Target, immunity protein 53 of a polymorphic toxin system from Actinoplanes: MDFPLRELAPALTARARTWQVLGFAWTIGPVRANGDKPVVKAEFESAGLVGDLMIWVSGEAELSTIRLTDDRVVNKHYDLTTVDDLGVLLDELVLLLTDGTVPDAAMVSRYPSHPV

Starting binder, an 82-residue minibinder: GRRIELLVYSILLHLENGNKKGLIRLFKFNNFDPSVVDEIIEEIKNAEKPEDLIAVLERIFSKVDDDFSEPFLEALADFFER

The predicted pose of the binder on its target:
Amino acid sequence: MDFPLRELAPALTARARTWQVLGFAWTIGPVRANGDKPVVKAEFESAGLVGDLMIWVSGEAELSTIRLTDDRVVNKHYDLTTVDDLGVLLDELVLLLTDGTVPDAAMVSRYPSHPV
Amino acid sequence: GRRIELLVYSILLHLENGNKKGLIRLFKFNNFDPSVVDEIIEEIKNAEKPEDLIAVLERIFSKVDDDFSEPFLEALADFFER
């Protein structure tokens, strides 16, 4: 039961105006075999934001962002079953990047401060 | 730089939260030399003590910007001191 990695590009394109307003474009890398679990990575970078999204054919996904104005780092693990689940991930990312709302169950901290 | 910052800080965040699976995913994906990544992942999988994991991560991050390496080493020490 492989997650359709080819669906990443159209999901990002469906939100193209949002990324344009935020000031960046995604770069989608090739699908990498990477042993026995193919993976794709999409990246973005702007003056104030850096991030990436990795998705494996298992449906595992990792969203990673840093807000460069205050070095806030947010990571969230997702288990995607359907393309709609990818849509939920991207909608949460849009809220994070536009108004700073940290998604539920995300890990968050600020660096280079001492952790704990 | 900026991409290296994201990588370093993501690793620190996984360490802070005790997320060994997340660490393995990051190292496996971000390696441009497969033999180095396989070695690092094997060392992480075989780490039995905090010292073992610290040594692996110090070796990886000796190549990052000095502004980030010292905070990273402090975070490692604190993570394993509890």

The site was a face of the target's strands, with hydrophobic V50, M54, I66, V73 and M107 among acidic E45, D52 and E62, bordered by loops carrying R32 and Y111. The binder laid helix 1 across it, with helix 2 and the following loop alongside. All structures and effects described here were computed, not measured.

The first mutant combined R2→K, E16→F, N31→G and D78→R. Binder R2 had rested on target L68, E16 had hydrogen-bonded to target Y111, N31 had grazed target R32, and D78 had no regular partner. The modelled interface deteriorated sharply, and no reliable placement emerged. Phenylalanine cannot supply glutamate's hydrogen bond, which may have contributed.

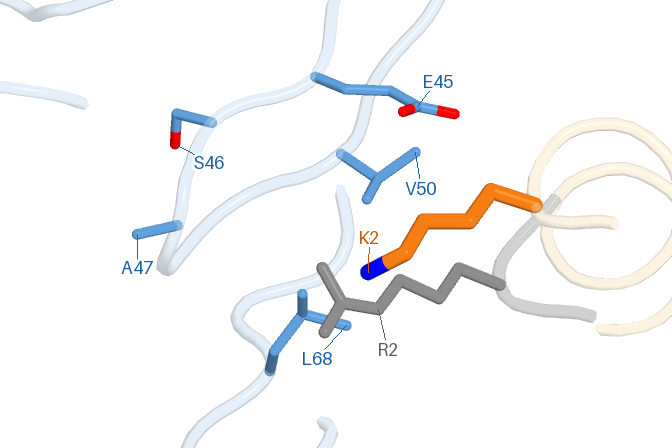
R2→K near target E45, V50 and L68, with the old side chain gray, the new one orange and target residues blue. Dashes in these pictures mark polar contacts in a single prediction; the text counts only contacts that most of the models share.

R3→N, N17→Q and E74→R came next. Binder R3 had touched target E43 and formed a salt bridge with E45, N17 had lain against target M107, and E74 had no stable contact. The set was predicted to be deleterious. Its binding mode was uncertain, though losing a charge beside the target's glutamates was a possible cost.

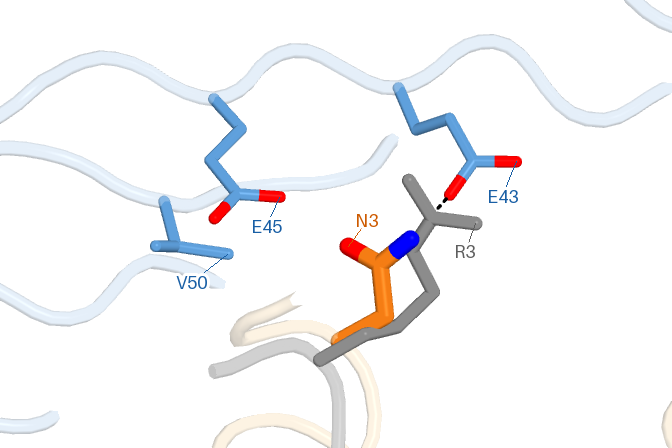
R3→N beside target E43, E45 and V50.

Y9→V and F29→K replaced two binder aromatics, the first lying on target I66, V73 and Y111, the second on R32, V39, K41 and M54. The modelled interaction became much weaker, with no dependable pose. Valine probably covered too little surface, while lysine would have faced two basic target residues.

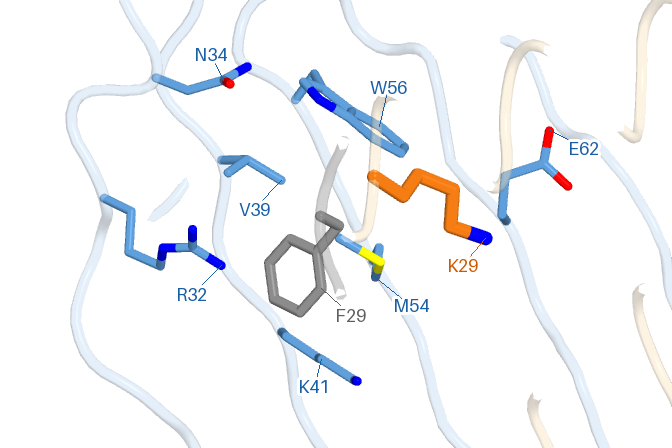
F29→K among target R32, V39, K41 and M54.

R2→E was paired with L6→A. Binder R2 had touched target L68, and L6 had nestled against target V50, G51, S64, T65 and I66. The modelled interface deteriorated severely, leaving the binder's position unresolved. Alanine would underfill the leucine's site, and glutamate would add negative charge near target E45.

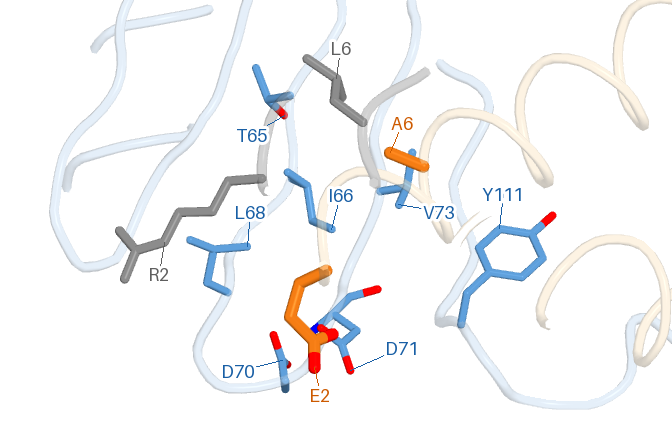
L6→A and R2→E, overlaid on the earlier pose, with target T65, I66 and L68.

Another mutant carried R2→E, L6→T, N17→M and N30→K. Binder R2, L6 and N17 had met target L68, the V50/I66 patch and M107 respectively, while N30 had no regular partner. The combination was predicted to be strongly deleterious and gave no trustworthy pose. Again a smaller residue 6 came with an acidic residue 2, so their effects could not be separated.

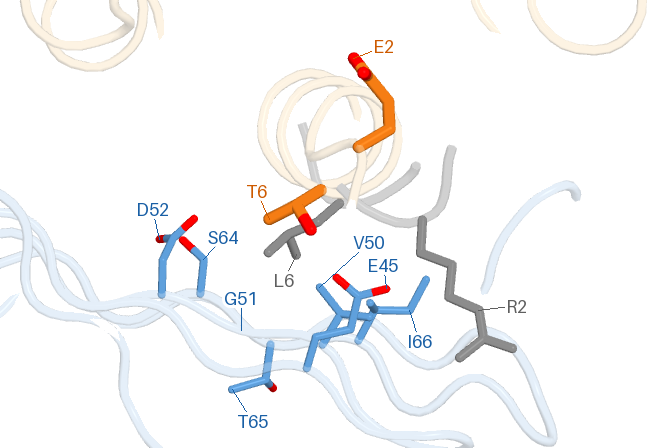
L6→T and R2→E, overlaid on the earlier pose, with target E45, V50 and I66.

S10→A and L13→F altered the middle of helix 1, where S10 had brushed target S64 and N75, and L13 had sat on target V73, N75, M107 and V108. The modelled interaction weakened greatly, and the binder found no convincing placement. A rigid ring may have fitted poorly in the leucine's space.

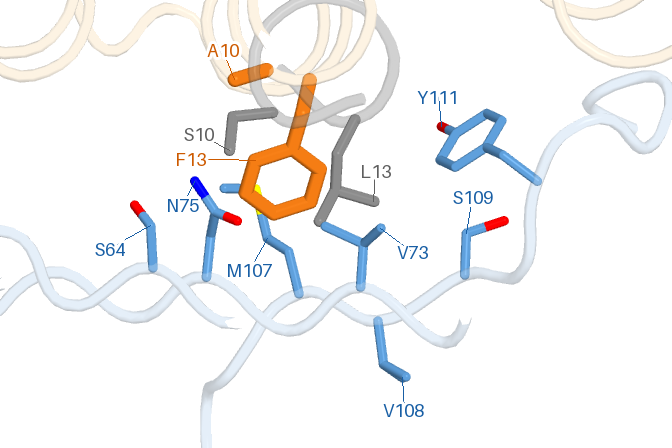
L13→F and S10→A, overlaid on the earlier pose, with target V73, N75 and M107.

E5→V changed a binder residue with no lasting contact, and the accompanying E16→F changed the hydrogen-bond partner of target Y111. The modelled interface deteriorated badly, again without a reliable pose. This second setback involving F16 suggested that the position needed its polar group.

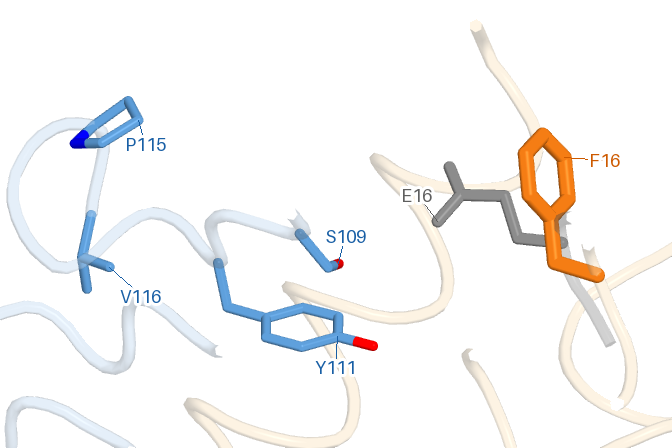
E16→F near target S109 and Y111.

R2→A, R3→Y, A75→V and D78→Y followed. The binder's arginines had touched target L68, E43 and E45, whereas A75 and D78 had no consistent partners. The modelled interaction got weaker. Binder A2 met target E45 and V50, Y3 hydrogen-bonded to target K41, and Y78 reached target P112 and H114. These contacts perhaps failed to repay the loss of two positive charges near acidic residues.

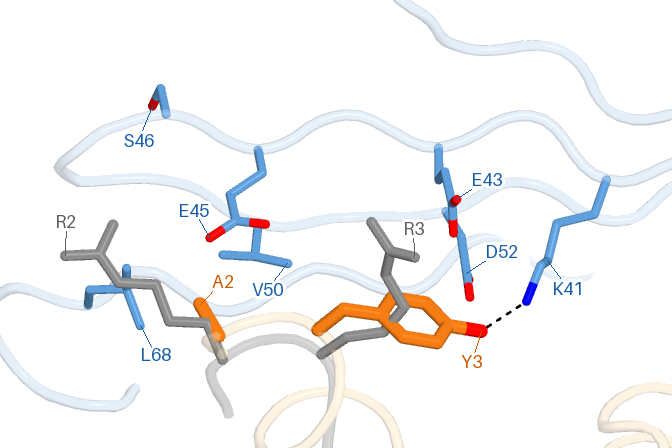
R3→Y and R2→A with target K41, E43, E45 and V50.

In the mutant with E5→I and S10→K, the old glutamate had made no steady contact and the serine had only skimmed target S64 and N75. The modelled interface improved, and this became the best design so far. Binder K10 formed a salt bridge with target D52 and leaned on S64, while I5 grazed target I66. Binder E16 also gained a hydrogen bond to target S109. The new charge pair was the likelier explanation, although neither substitution was tested alone.

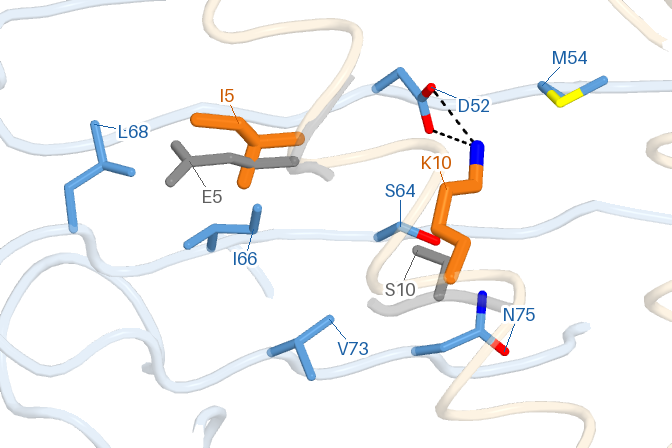
S10→K and E5→I with target D52, S64 and I66.

With both carried forward, F29→Y and E74→R were tried. Binder F29 had covered target R32, V39, K41 and M54, with a backbone hydrogen bond to R32, and E74 had brushed target P112. The pair was predicted to be neutral and was not kept. Y29 retained the packing without that bond, and R74 reached target P115.

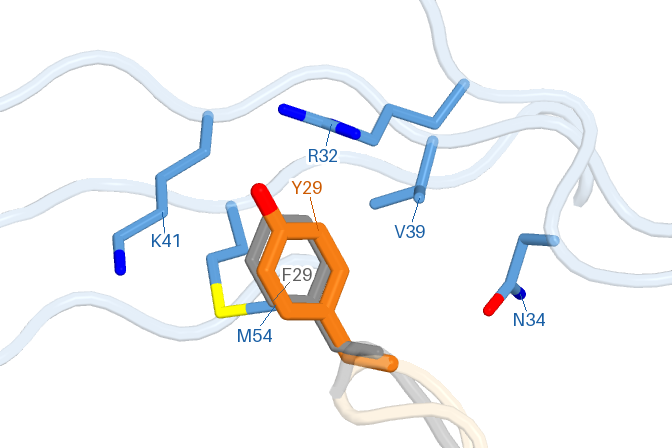
F29→Y with target R32, V39, K41 and M54.

The next mutant joined R2→K, F29→Y, I44→L and A75→V. Binder R2 now lay on target E45, A47, V50 and L68, bonding to the backbone of S46 and A47. F29 occupied its site by target M54, A75 touched target Y111 and P112, and I44 had no partner. The modelled interaction was essentially unchanged, and none was adopted. K2 kept the charge and most of arginine's contacts, and Y29 preserved the ring's, which probably explained the tolerance.

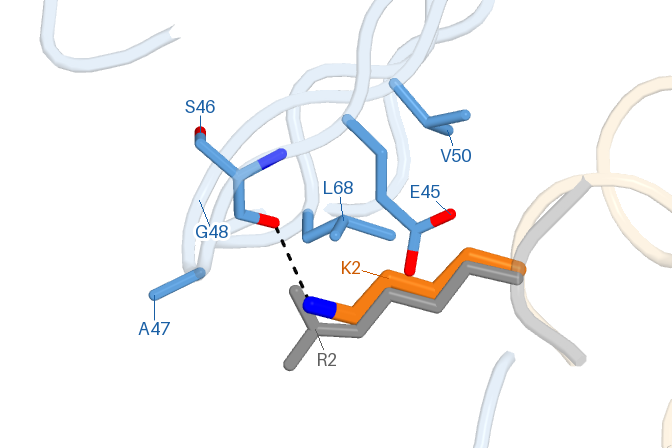
R2→K with target E45, S46, V50 and L68.

F29→Y and A75→V were then tested by themselves, at the binder positions facing target M54 and P112 respectively. The modelled interface neither improved nor deteriorated, so the best design so far stood. Y29 reproduced phenylalanine's contacts, and V75 had none that persisted, suggesting that alanine's contacts mattered little.

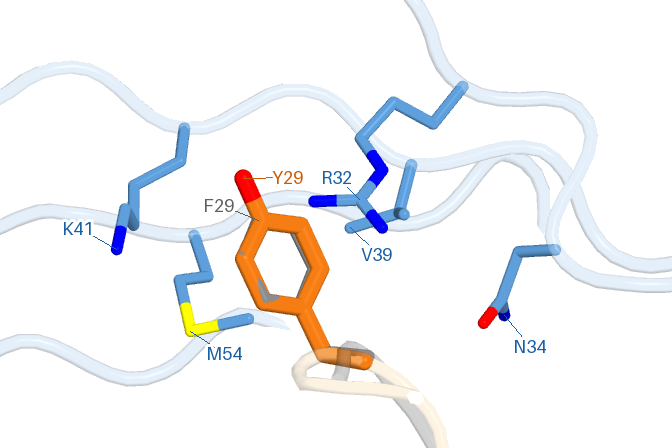
F29→Y among target R32, N34, V39, K41 and M54.

L26→E and F29→M changed a binder leucine that had grazed target M54 and the ring packed beside it. Together they were predicted to be deleterious. E26 still only grazed M54, while M29 lost the packing on target R32, and binder L13 lost target V73 and V108. A flexible chain may have replaced the flat ring poorly, or the new charge may have suited the methionine badly.

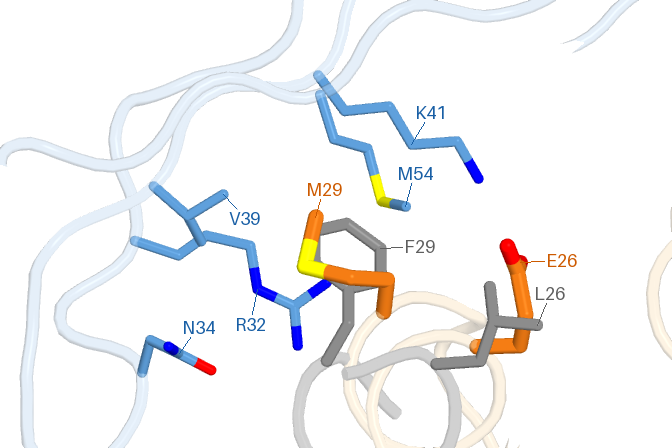
F29→M and L26→E with target R32, V39, K41 and M54.

L12→R, E16→K, N17→V and E74→I came together. Binder L12 had packed on target Y111 with a backbone hydrogen bond, E16 had bonded to target S109 and Y111, N17 had touched target M107, and E74 had brushed target P112. The modelled interaction became far weaker. R12 and V17 kept their packing, but the hydrogen bonds from positions 12 and 16 vanished. Lysine cannot accept such bonds, so the grip on this loop probably loosened.

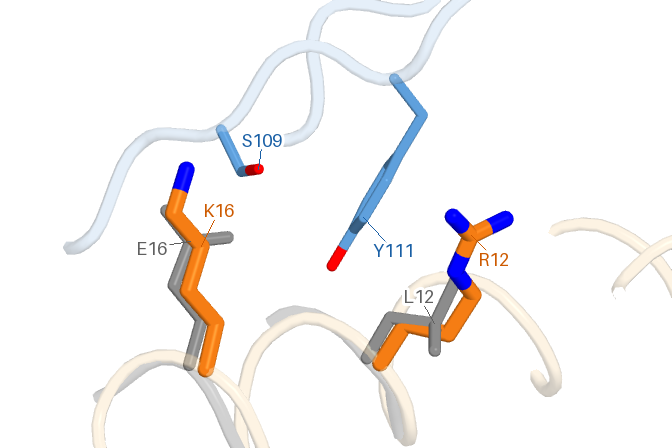
L12→R and E16→K beside target S109 and Y111.

I5→L and N17→T altered binder residues that had grazed target I66 and rested on target M107 respectively. They were predicted to be neutral and were not retained. L5 packed more fully on I66 and T17 stayed on M107, so both positions seemed to tolerate a similarly sized replacement.

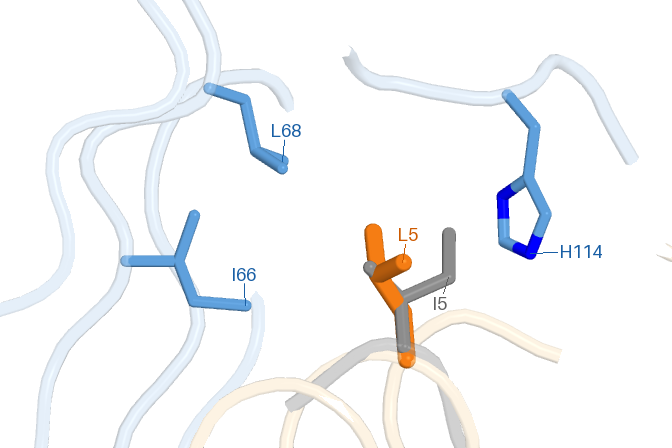
I5→L near target I66 and L68.

R2→P, Y9→M and L13→Y ran along helix 1. Binder R2 had engaged target E45 through A47, V50 and L68, Y9 had covered target I66, V73 and Y111, and L13 had bridged target V73, N75, M107 and V108. The modelled interface deteriorated. The binder shifted, with P2 keeping only V50, M9 only V73, and Y13 just N75 and M107. The altered shapes apparently no longer let the helix seat as before.

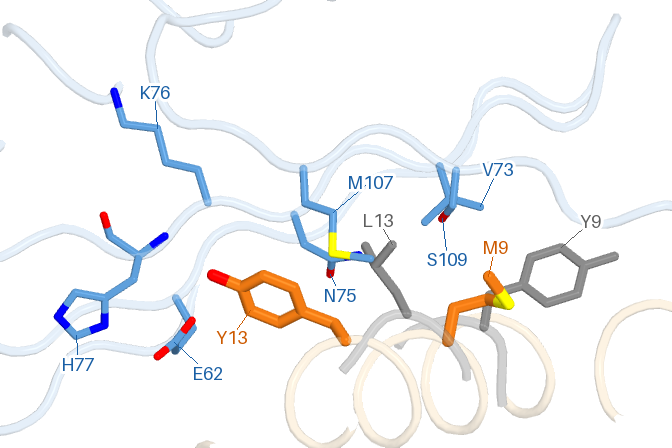
L13→Y and Y9→M with target V73, N75 and M107.

K28→Q, F29→Y, D33→E and A75→V made up the next mutant. Binder K28 had touched target N34, F29 the R32/M54 site and A75 target Y111 and P112, while D33 had no partner. The modelled interaction got stronger, giving a new best design so far with all four retained. Q28 packed on target K37 and W56, hydrogen-bonding to K37 and, through backbone, to N34 and W56. Y29 bonded to target R32 and N34, and binder R25 gained a hydrogen bond to target H77. Since F29→Y with A75→V had been neutral and E33 made no steady contact, the likeliest contributor was Q28, which also removed a positive charge near K37.

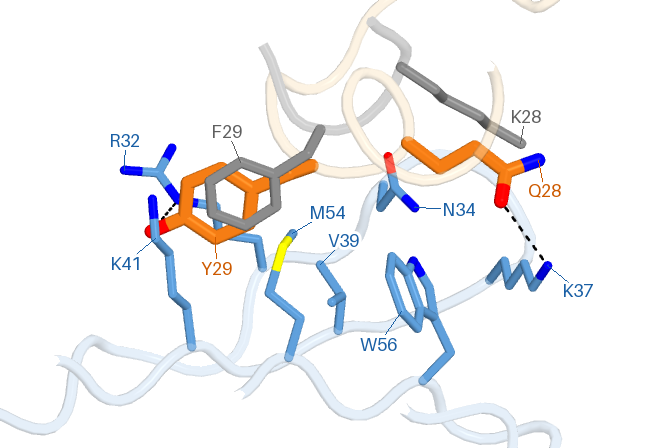
F29→Y and K28→Q with target R32, N34, K37 and W56.

On that background came Y9→E, K10→A and L13→N. Binder Y9 and L13 had covered the target from I66 and V73 to M107 and Y111, and K10 had paired with target D52. The substitutions were predicted to be highly deleterious, and no credible pose remained. Putting polar groups on a hydrophobic patch while deleting the salt bridge presumably removed much of the helix's hold.

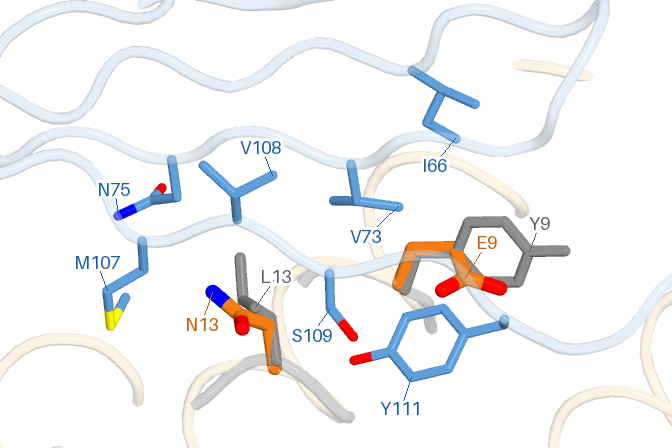
L13→N and Y9→E, overlaid on the earlier pose, with target I66, V73, M107 and Y111.

D65→Y, P71→D and E74→R changed binder residues that had no stable target contacts. The modelled interface improved, and all three were kept. D71 and the existing V75 packed on target S113, R74 lay on target P115, and Y65 had no partner. Helix 5 seemed to engage the target's C-terminal loop better, but E74→R had earlier been part of a neutral pair, and no single substitution could be credited.

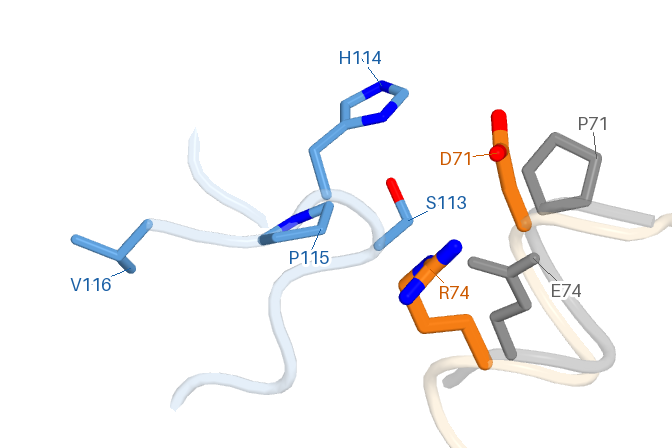
P71→D and E74→R with target S113, H114 and P115.

That mutant was the best overall, with a confidently modelled interface predicted to be far better than the starting one. It carried E5→I, S10→K, K28→Q, F29→Y, D33→E, D65→Y, P71→D, E74→R and A75→V.

Final binder: GRRIILLVYKILLHLENGNKKGLIRLFQYNNFEPSVVDEIIEEIKNAEKPEDLIAVLERIFSKVYDDFSEDFLRVLADFFER

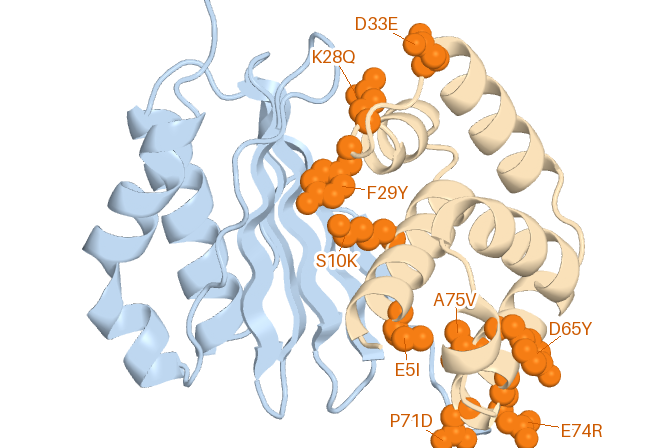
The final complex, with the target pale blue, the binder pale orange and side chains that differ from the start as orange spheres.

Although most substitutions were tested only in groups, the predictions favored a consistent arrangement. Helix 1 carried the core, with leucine at 6 on target V50 and I66, tyrosine at 9 on I66, V73 and Y111, and leucine at 13 on V73 and M107. Positive charges at binder positions 2, 10 and 25 matched target E45, D52 and the E60/E62 pair, while binder L12 and a hydrogen-bond-accepting glutamate at 16 held the target's S109–Y111 stretch. At the edges, the models favored glutamine at 28 by target K37 and W56, phenylalanine or tyrosine at 29 by target R32 and M54, and helix 5 contacts with target S113 and P115. They argued against shrinking binder residues 6 or 9, making 13 aromatic or polar, putting an acid at 2, and giving up the glutamate at 16 or the ring at 29.